The target is the TipAS antibiotic-recognition domain-containing protein from Phytohabitans houttuyneae.

Target sequence: MLEVDEWWAGLTEAERELALRHRDDDPLHAEVVRQLYTPGAMWGEPARNGRGVDRWHWAPEVRDFLAGGCE

Starting minibinder sequence: SYYAFEFKNGAKIVLDENGTVVVMDPNDKFYMFDLSKEILKELLKNRKKMRARLVKVVKREFPDEPDLQETFKDYPNQ

Modelled complex:
Amino acid sequence: MLEVDEWWAGLTEAERELALRHRDDDPLHAEVVRQLYTPGAMWGEPARNGRGVDRWHWAPEVRDFLAGGCE
Amino acid sequence: SYYAFEFKNGAKIVLDENGTVVVMDPNDKFYMFDLSKEILKELLKNRKKMRARLVKVVKREFPDEPDLQETFKDYPNQ
Repeated sequence: MLEVDEWWAGLTEAERELALRHRDDDPLHAEVVRQLYTPGAMWGEPARNGRGVDRWHWAPEVRDFLAGGCE
Repeated sequence: SYYAFEFKNGAKIVLDENGTVVVMDPNDKFYMFDLSKEILKELLKNRKKMRARLVKVVKREFPDEPDLQETFKDYPNQ
């Protein structure tokens, strides 16, 4: 299970800025996923043919954290 | 817990404790698959060889993906 506070604390300042800049994205931009992917922080929808990932999304608890719980 | 392997060409492979593998190629293409429990157990037995073995597993999983095959075509020897 992801501990959102620990995930956040483990990010660099640049990574935190990136997460906040993209907190409302749905789906997530590929650059955001590449830089911030941690199991449990994001989830990916499988492509229809099963070979890749079509869309990435913030985990609900991370989305809630970025929306206003990070004070 | 998870393992993350970064490669000089910008590729990245992440393996989680449940055997889910996410592969990020240098051009921001993403691939995902689950390892069998047998393969996961074998990988965990020898963490020193895990990177190389995981690359082989990834290449075997996606034999018809030329970008992925090219990404991992060489093995660093220096």

Every structure and binding outcome here comes from a computed prediction, not a measurement.

The first design puts glycine in place of Pro26 and asparagine in place of Asp28. In the starting binder, our template, Pro26 grazes target Arg34, while Asp28 forms a salt bridge with that arginine and rests on target Ala30. If these replacements are introduced, predicted binding stays about the same. Gly26 has no lasting contact, and Asn28 keeps Ala30 while trading the salt bridge for a hydrogen bond to target Glu31, which may compensate. The template changes only for an improvement, so it stays.

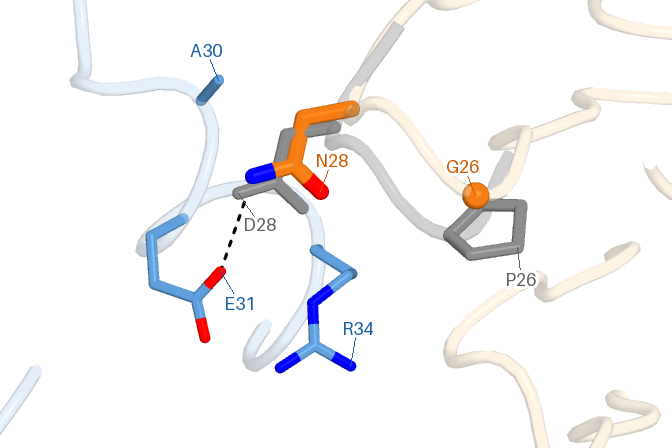
Glycine in place of Pro26 and asparagine in place of Asp28, with old side chains gray, new ones orange, and target Ala30, Glu31 and Arg34 blue. Throughout, dashed lines are the polar contacts of just the one model drawn; the text goes by what most predictions agree on, which may be fewer bonds.

Next comes tryptophan in place of Asp16, a residue of the binder's second strand that lies against target Pro39. Introducing it sharply decreases predicted affinity. The binder cannot be placed reliably on the target, so there are no new contacts to read, but a bulky ring may not fit where the small aspartate sits.

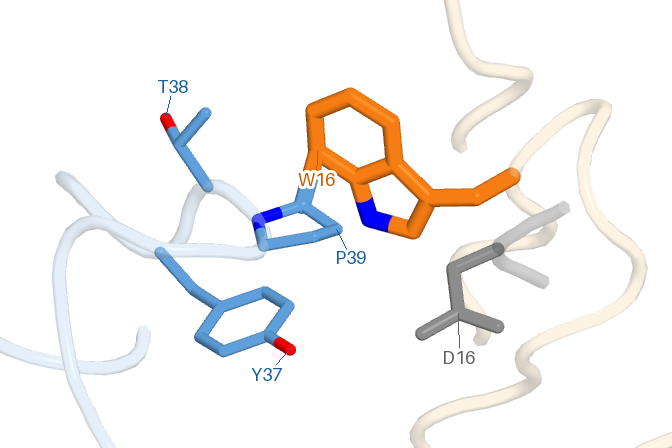
Tryptophan in place of Asp16, with target Tyr37, Thr38 and Pro39.

Now consider arginine in place of Lys12 and methionine in place of Phe30. Lys12 only brushes target Arg34. Phe30, on the fourth strand, nestles against target Ala30, Val33 and Trp56 and shares a backbone hydrogen bond with target Val53. With both applied, binding is predicted to be reduced. No dependable bound structure emerges. A flexible methionine may fill this hydrophobic patch less well than a flat ring, though Arg12 could also contribute.

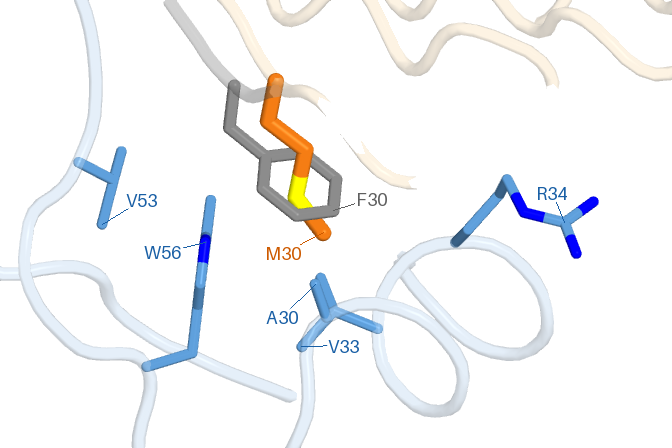
Methionine in place of Phe30, with target Ala30, Val33, Arg34, Val53 and Trp56.

Another design has glutamate in place of Arg47, in the second helix, and lysine in place of Pro63, in a loop. Neither original residue consistently touches the target. What the pair does to modelled binding is strengthen it, and this design becomes the template. The new residues make no lasting target contact either, so contacts do not explain the gain.

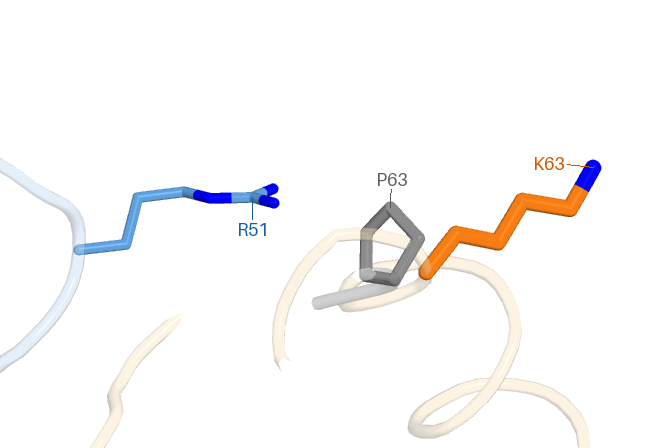
Lysine in place of Pro63, with target Arg51.

Next are lysine in place of Tyr2 and arginine in place of Val22. Tyr2, on the first strand, covers target Thr38 and Pro39, while Val22, on the third, meets target Tyr37 and Trp56. These replacements are expected to render the binder far less potent at binding than the template. Its position on the target becomes uncertain, plausibly because burying charges against largely nonpolar surfaces is costly.

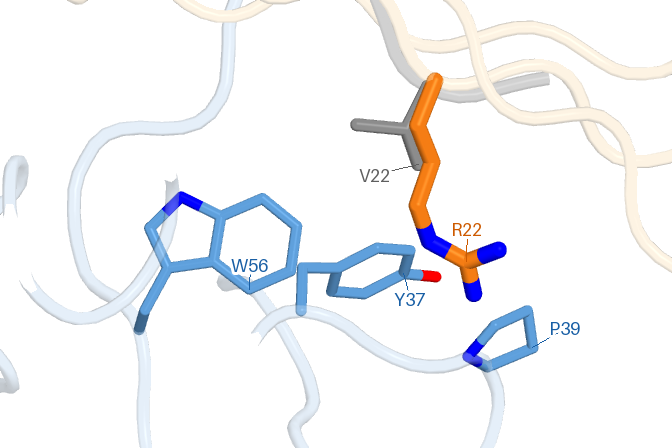
Arginine in place of Val22, overlaid on the template's pose, with target Tyr37, Pro39 and Trp56.

The following design has histidine in place of both Met32 and Glu61. Met32, on the fourth strand, pairs its backbone with that of target Arg51, which Glu61 holds from the second helix by a salt bridge and a backbone hydrogen bond. If both histidines are introduced, predicted binding weakens. His32 leans on target Val53 and binder Tyr31 reaches target Gly52, but His61 lets go of the target. Losing the bonds to Arg51 is the likely cost.

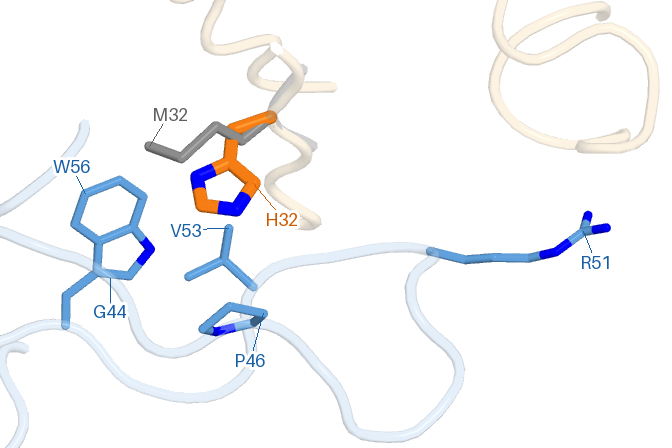
Histidine in place of Met32, with target Gly44, Pro46, Arg51, Val53 and Trp56.

Threonine in place of Tyr2 changes only the residue covering target Thr38 and Pro39. Introducing it decreases computed affinity. Thr2 reaches Pro39 alone, and binder Val14 loses its own contact with that proline. Aromatic rings stack well on proline, and threonine is probably too short to provide the same cover.

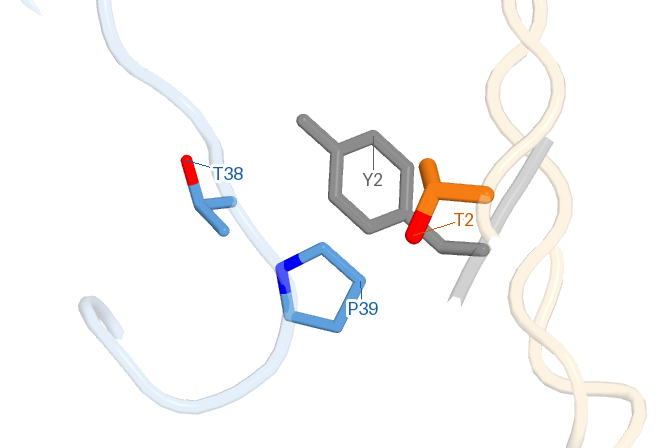
Threonine in place of Tyr2, with target Thr38 and Pro39.

Now take asparagine in place of Gly10 and proline in place of Phe62. Gly10 makes a backbone hydrogen bond to target Arg34, and Phe62, in a loop, lies against target Arg51. With these applied, modelled binding is reduced. Asn10 keeps the hydrogen bond, but Pro62 loses touch with the target. That loss, or proline's constraint on the loop, seems to outweigh new contacts from binder Phe30 to target Arg34 and binder Tyr31 to target Gly52.

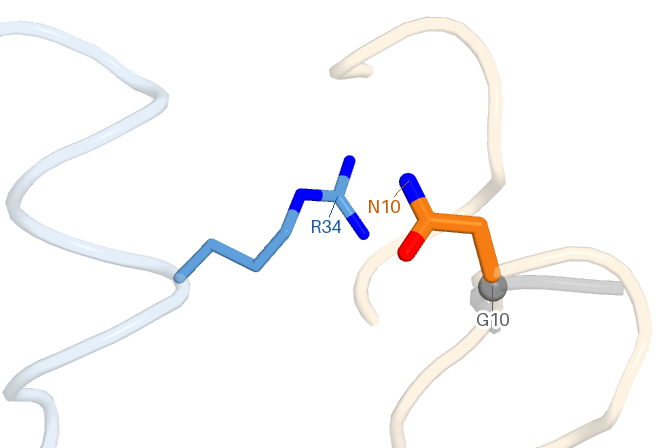
Asparagine in place of Gly10, with target Arg34.

Tryptophan in place of Gly10 revisits the second-strand position bonded to target Arg34. What this does to predicted binding is leave it about as it is, and the template is unchanged. Trp10 keeps the same bond and adds nothing, which suggests that the backbone matters more here than the side chain.

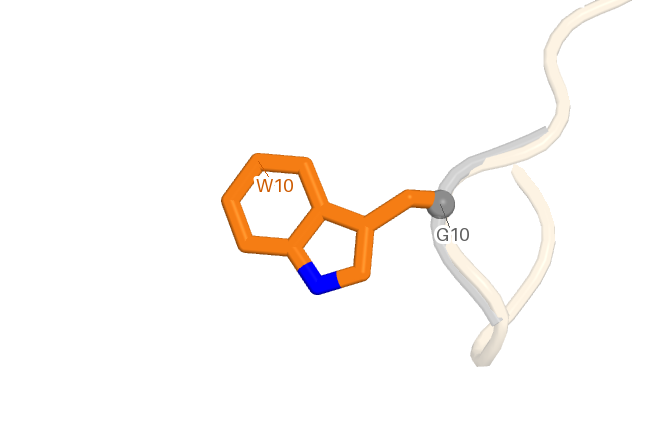
Tryptophan in place of Gly10, with no target residue near enough to draw.

The next design combines phenylalanine in place of Met24 with glycine in place of Pro26. Met24, on the third strand, lies across target Arg34 and Tyr37, and Pro26 skims that arginine. The pair is predicted to render the binder less potent at binding than the template. Phe24 adds target Val33 and binder Phe30 presses on target Val53, while Gly26 makes no stable contact. However, binder Asp25 and Asp28 lose their bonds to Arg34. Since Gly26 is tolerated in the first design, the rigid ring is the likelier disturbance.

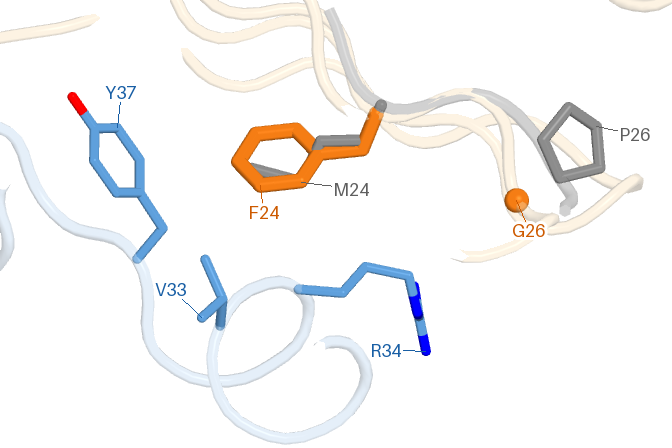
Phenylalanine in place of Met24 and glycine in place of Pro26, with target Val33, Arg34 and Tyr37.

Consider threonine in place of Ala4 and leucine in place of Asp25. Ala4, on the first strand, has no regular partner on the target, while Asp25, on the third, makes a backbone hydrogen bond to target Arg34. Introducing both increases predicted affinity, and they enter the template. Thr4 remains out of steady contact, Leu25 keeps the bond, and binder Tyr31 gains target Gly52. The strands may settle differently, but neither replacement can be credited alone.

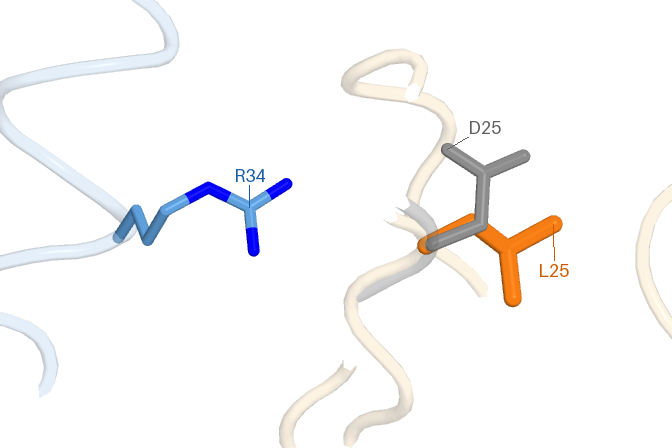
Leucine in place of Asp25, with target Arg34.

Glutamate in place of Met32 alters a residue that, in this template, rests on target Trp56. With it applied, computed binding is enhanced, and the replacement is carried forward. Glu32 only grazes target Gly44 and Val53, so direct contacts do not account for the gain. A negative charge may suit the neighbourhood of target Arg51, although Glu32 shows no salt bridge.

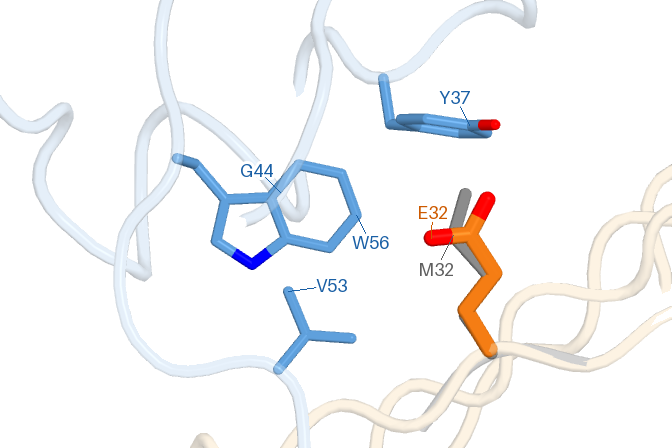
Glutamate in place of Met32, with target Tyr37, Gly44, Val53 and Trp56.

On the same strand come serine in place of Phe30 and leucine in place of Tyr31. Phe30 sits among target Ala30, Val33 and Trp56, and Tyr31 lies on target Arg51 and Gly52. What these do to predicted binding is weaken it greatly. Ser30 keeps the backbone bond to target Val53, touches that residue and Trp56, and hydrogen-bonds to the latter, but gives up Ala30 and Val33. Leu31 scarcely reaches its partners. Although binder Met24 picks up Val33, it probably cannot make up for the missing rings.

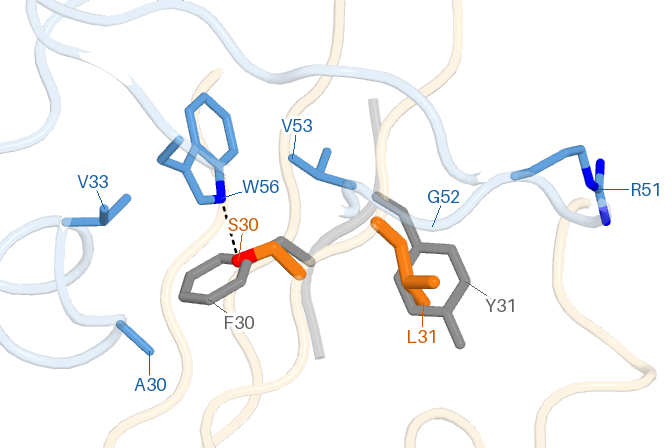
Serine in place of Phe30 and leucine in place of Tyr31, with target Ala30, Val33, Arg51, Gly52, Val53 and Trp56.

Leucine in place of Tyr31 returns with leucine in place of Glu65, a loop residue. Both originals touch target Arg51, and Tyr31 also meets target Gly52. This pair is expected to render the binder less potent at binding than the template. Both leucines contact Arg51, but the Gly52 contact goes, and the arginine's salt bridge moves from binder Glu61 to binder Asp64. An aromatic ring and an acid likely suit arginine better than aliphatic side chains do.

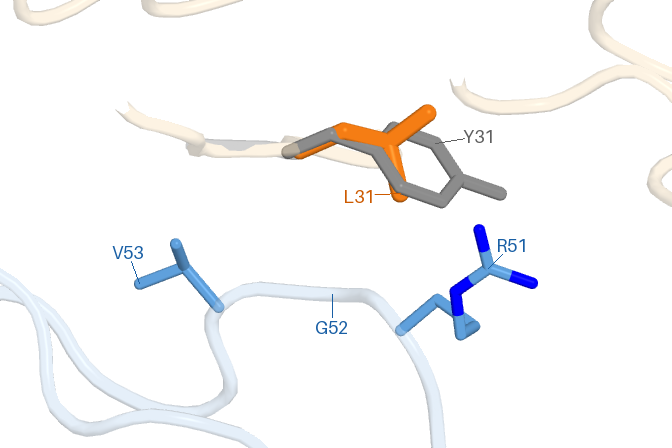
Leucine in place of Tyr31, with target Arg51, Gly52 and Val53.

Another design carries histidine in place of Asp16, beside target Pro39, and phenylalanine in place of Tyr31, beside target Arg51 and Gly52. If these are introduced, modelled binding weakens sharply. Both new residues keep those contacts, and only binder Glu65 loses touch with Arg51, which hardly explains so large a drop. A ring at binder position 16 may again be unwelcome, though the lost tyrosine hydroxyl could also matter.

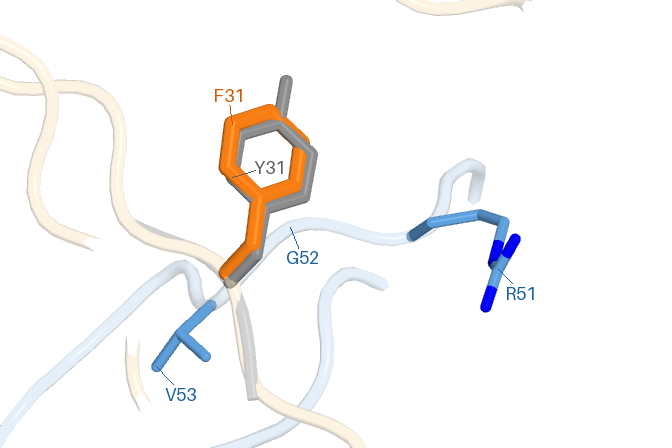
Phenylalanine in place of Tyr31, with target Arg51, Gly52 and Val53.

Now take lysine in place of Asp28 and glutamate in place of Phe62. Asp28 touches target Ala30 and pairs with target Arg34, while Phe62 flanks target Arg51. Introducing both greatly decreases predicted affinity. No trustworthy arrangement of the complex results. Lysine would be expected to repel Arg34, and Arg51 loses an aromatic neighbour, but the two effects cannot be separated.

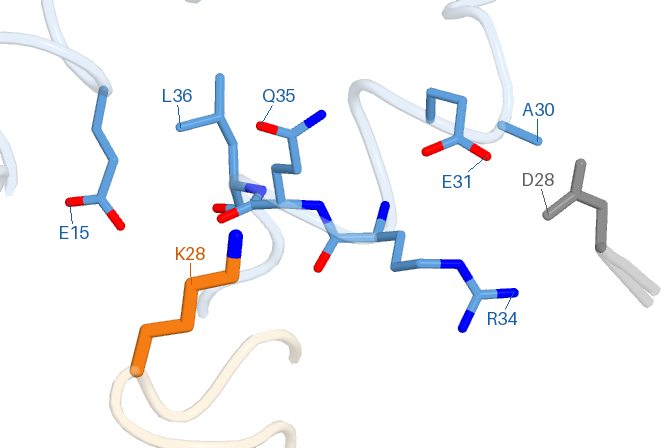
Lysine in place of Asp28, overlaid on the template's pose, with target residues including Ala30, Glu31 and Arg34.

The best design overall has threonine in place of Ala4, leucine in place of Asp25, glutamate in place of both Met32 and Arg47, and lysine in place of Pro63. It is predicted to bind far better than the starting binder, with a confidently modelled interface.

Final sequence: SYYTFEFKNGAKIVLDENGTVVVMLPNDKFYEFDLSKEILKELLKNEKKMRARLVKVVKREFKDEPDLQETFKDYPNQ

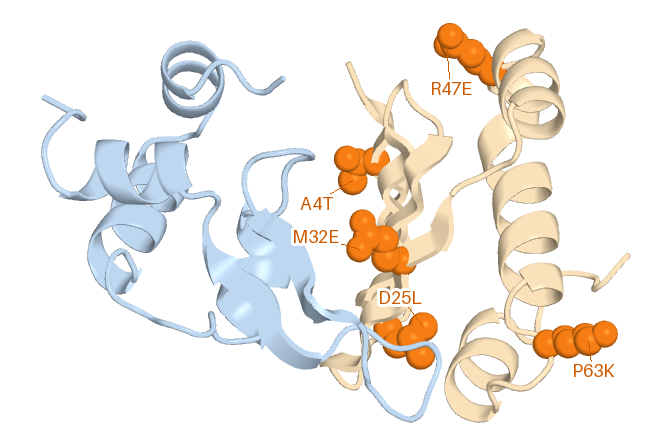
The whole final complex, with the target pale blue, the binder pale orange, and side chains that differ from the start as orange spheres.

The predictions favor a binder whose strands cover the target's nonpolar surface: aromatic Tyr2 over target Thr38 and Pro39, Val14, Val22 and Met24 around target Tyr37, and aromatic Phe30 against target Ala30, Val33 and Trp56, with its backbone bonded to target Val53.

They also favor holding two target arginines. Arg34 takes a salt bridge from binder Asp28 and backbone-mediated hydrogen bonds from binder positions 10, 12 and 25, with room for different side chains at 10 and 25. Arg51 is surrounded by the binder's aromatic Tyr31 and Phe62 and acidic Glu61 and Glu65. At binder position 32, glutamate is preferred to methionine.

The changes to avoid in the binder, several seen only in pairs, are removing the interface's aromatic rings, adding rings at 16 or 24, and placing positive charge at 2, 22 or 28. The predicted gains come from side chains at the edge of the interface or outside it, with the central contacts preserved.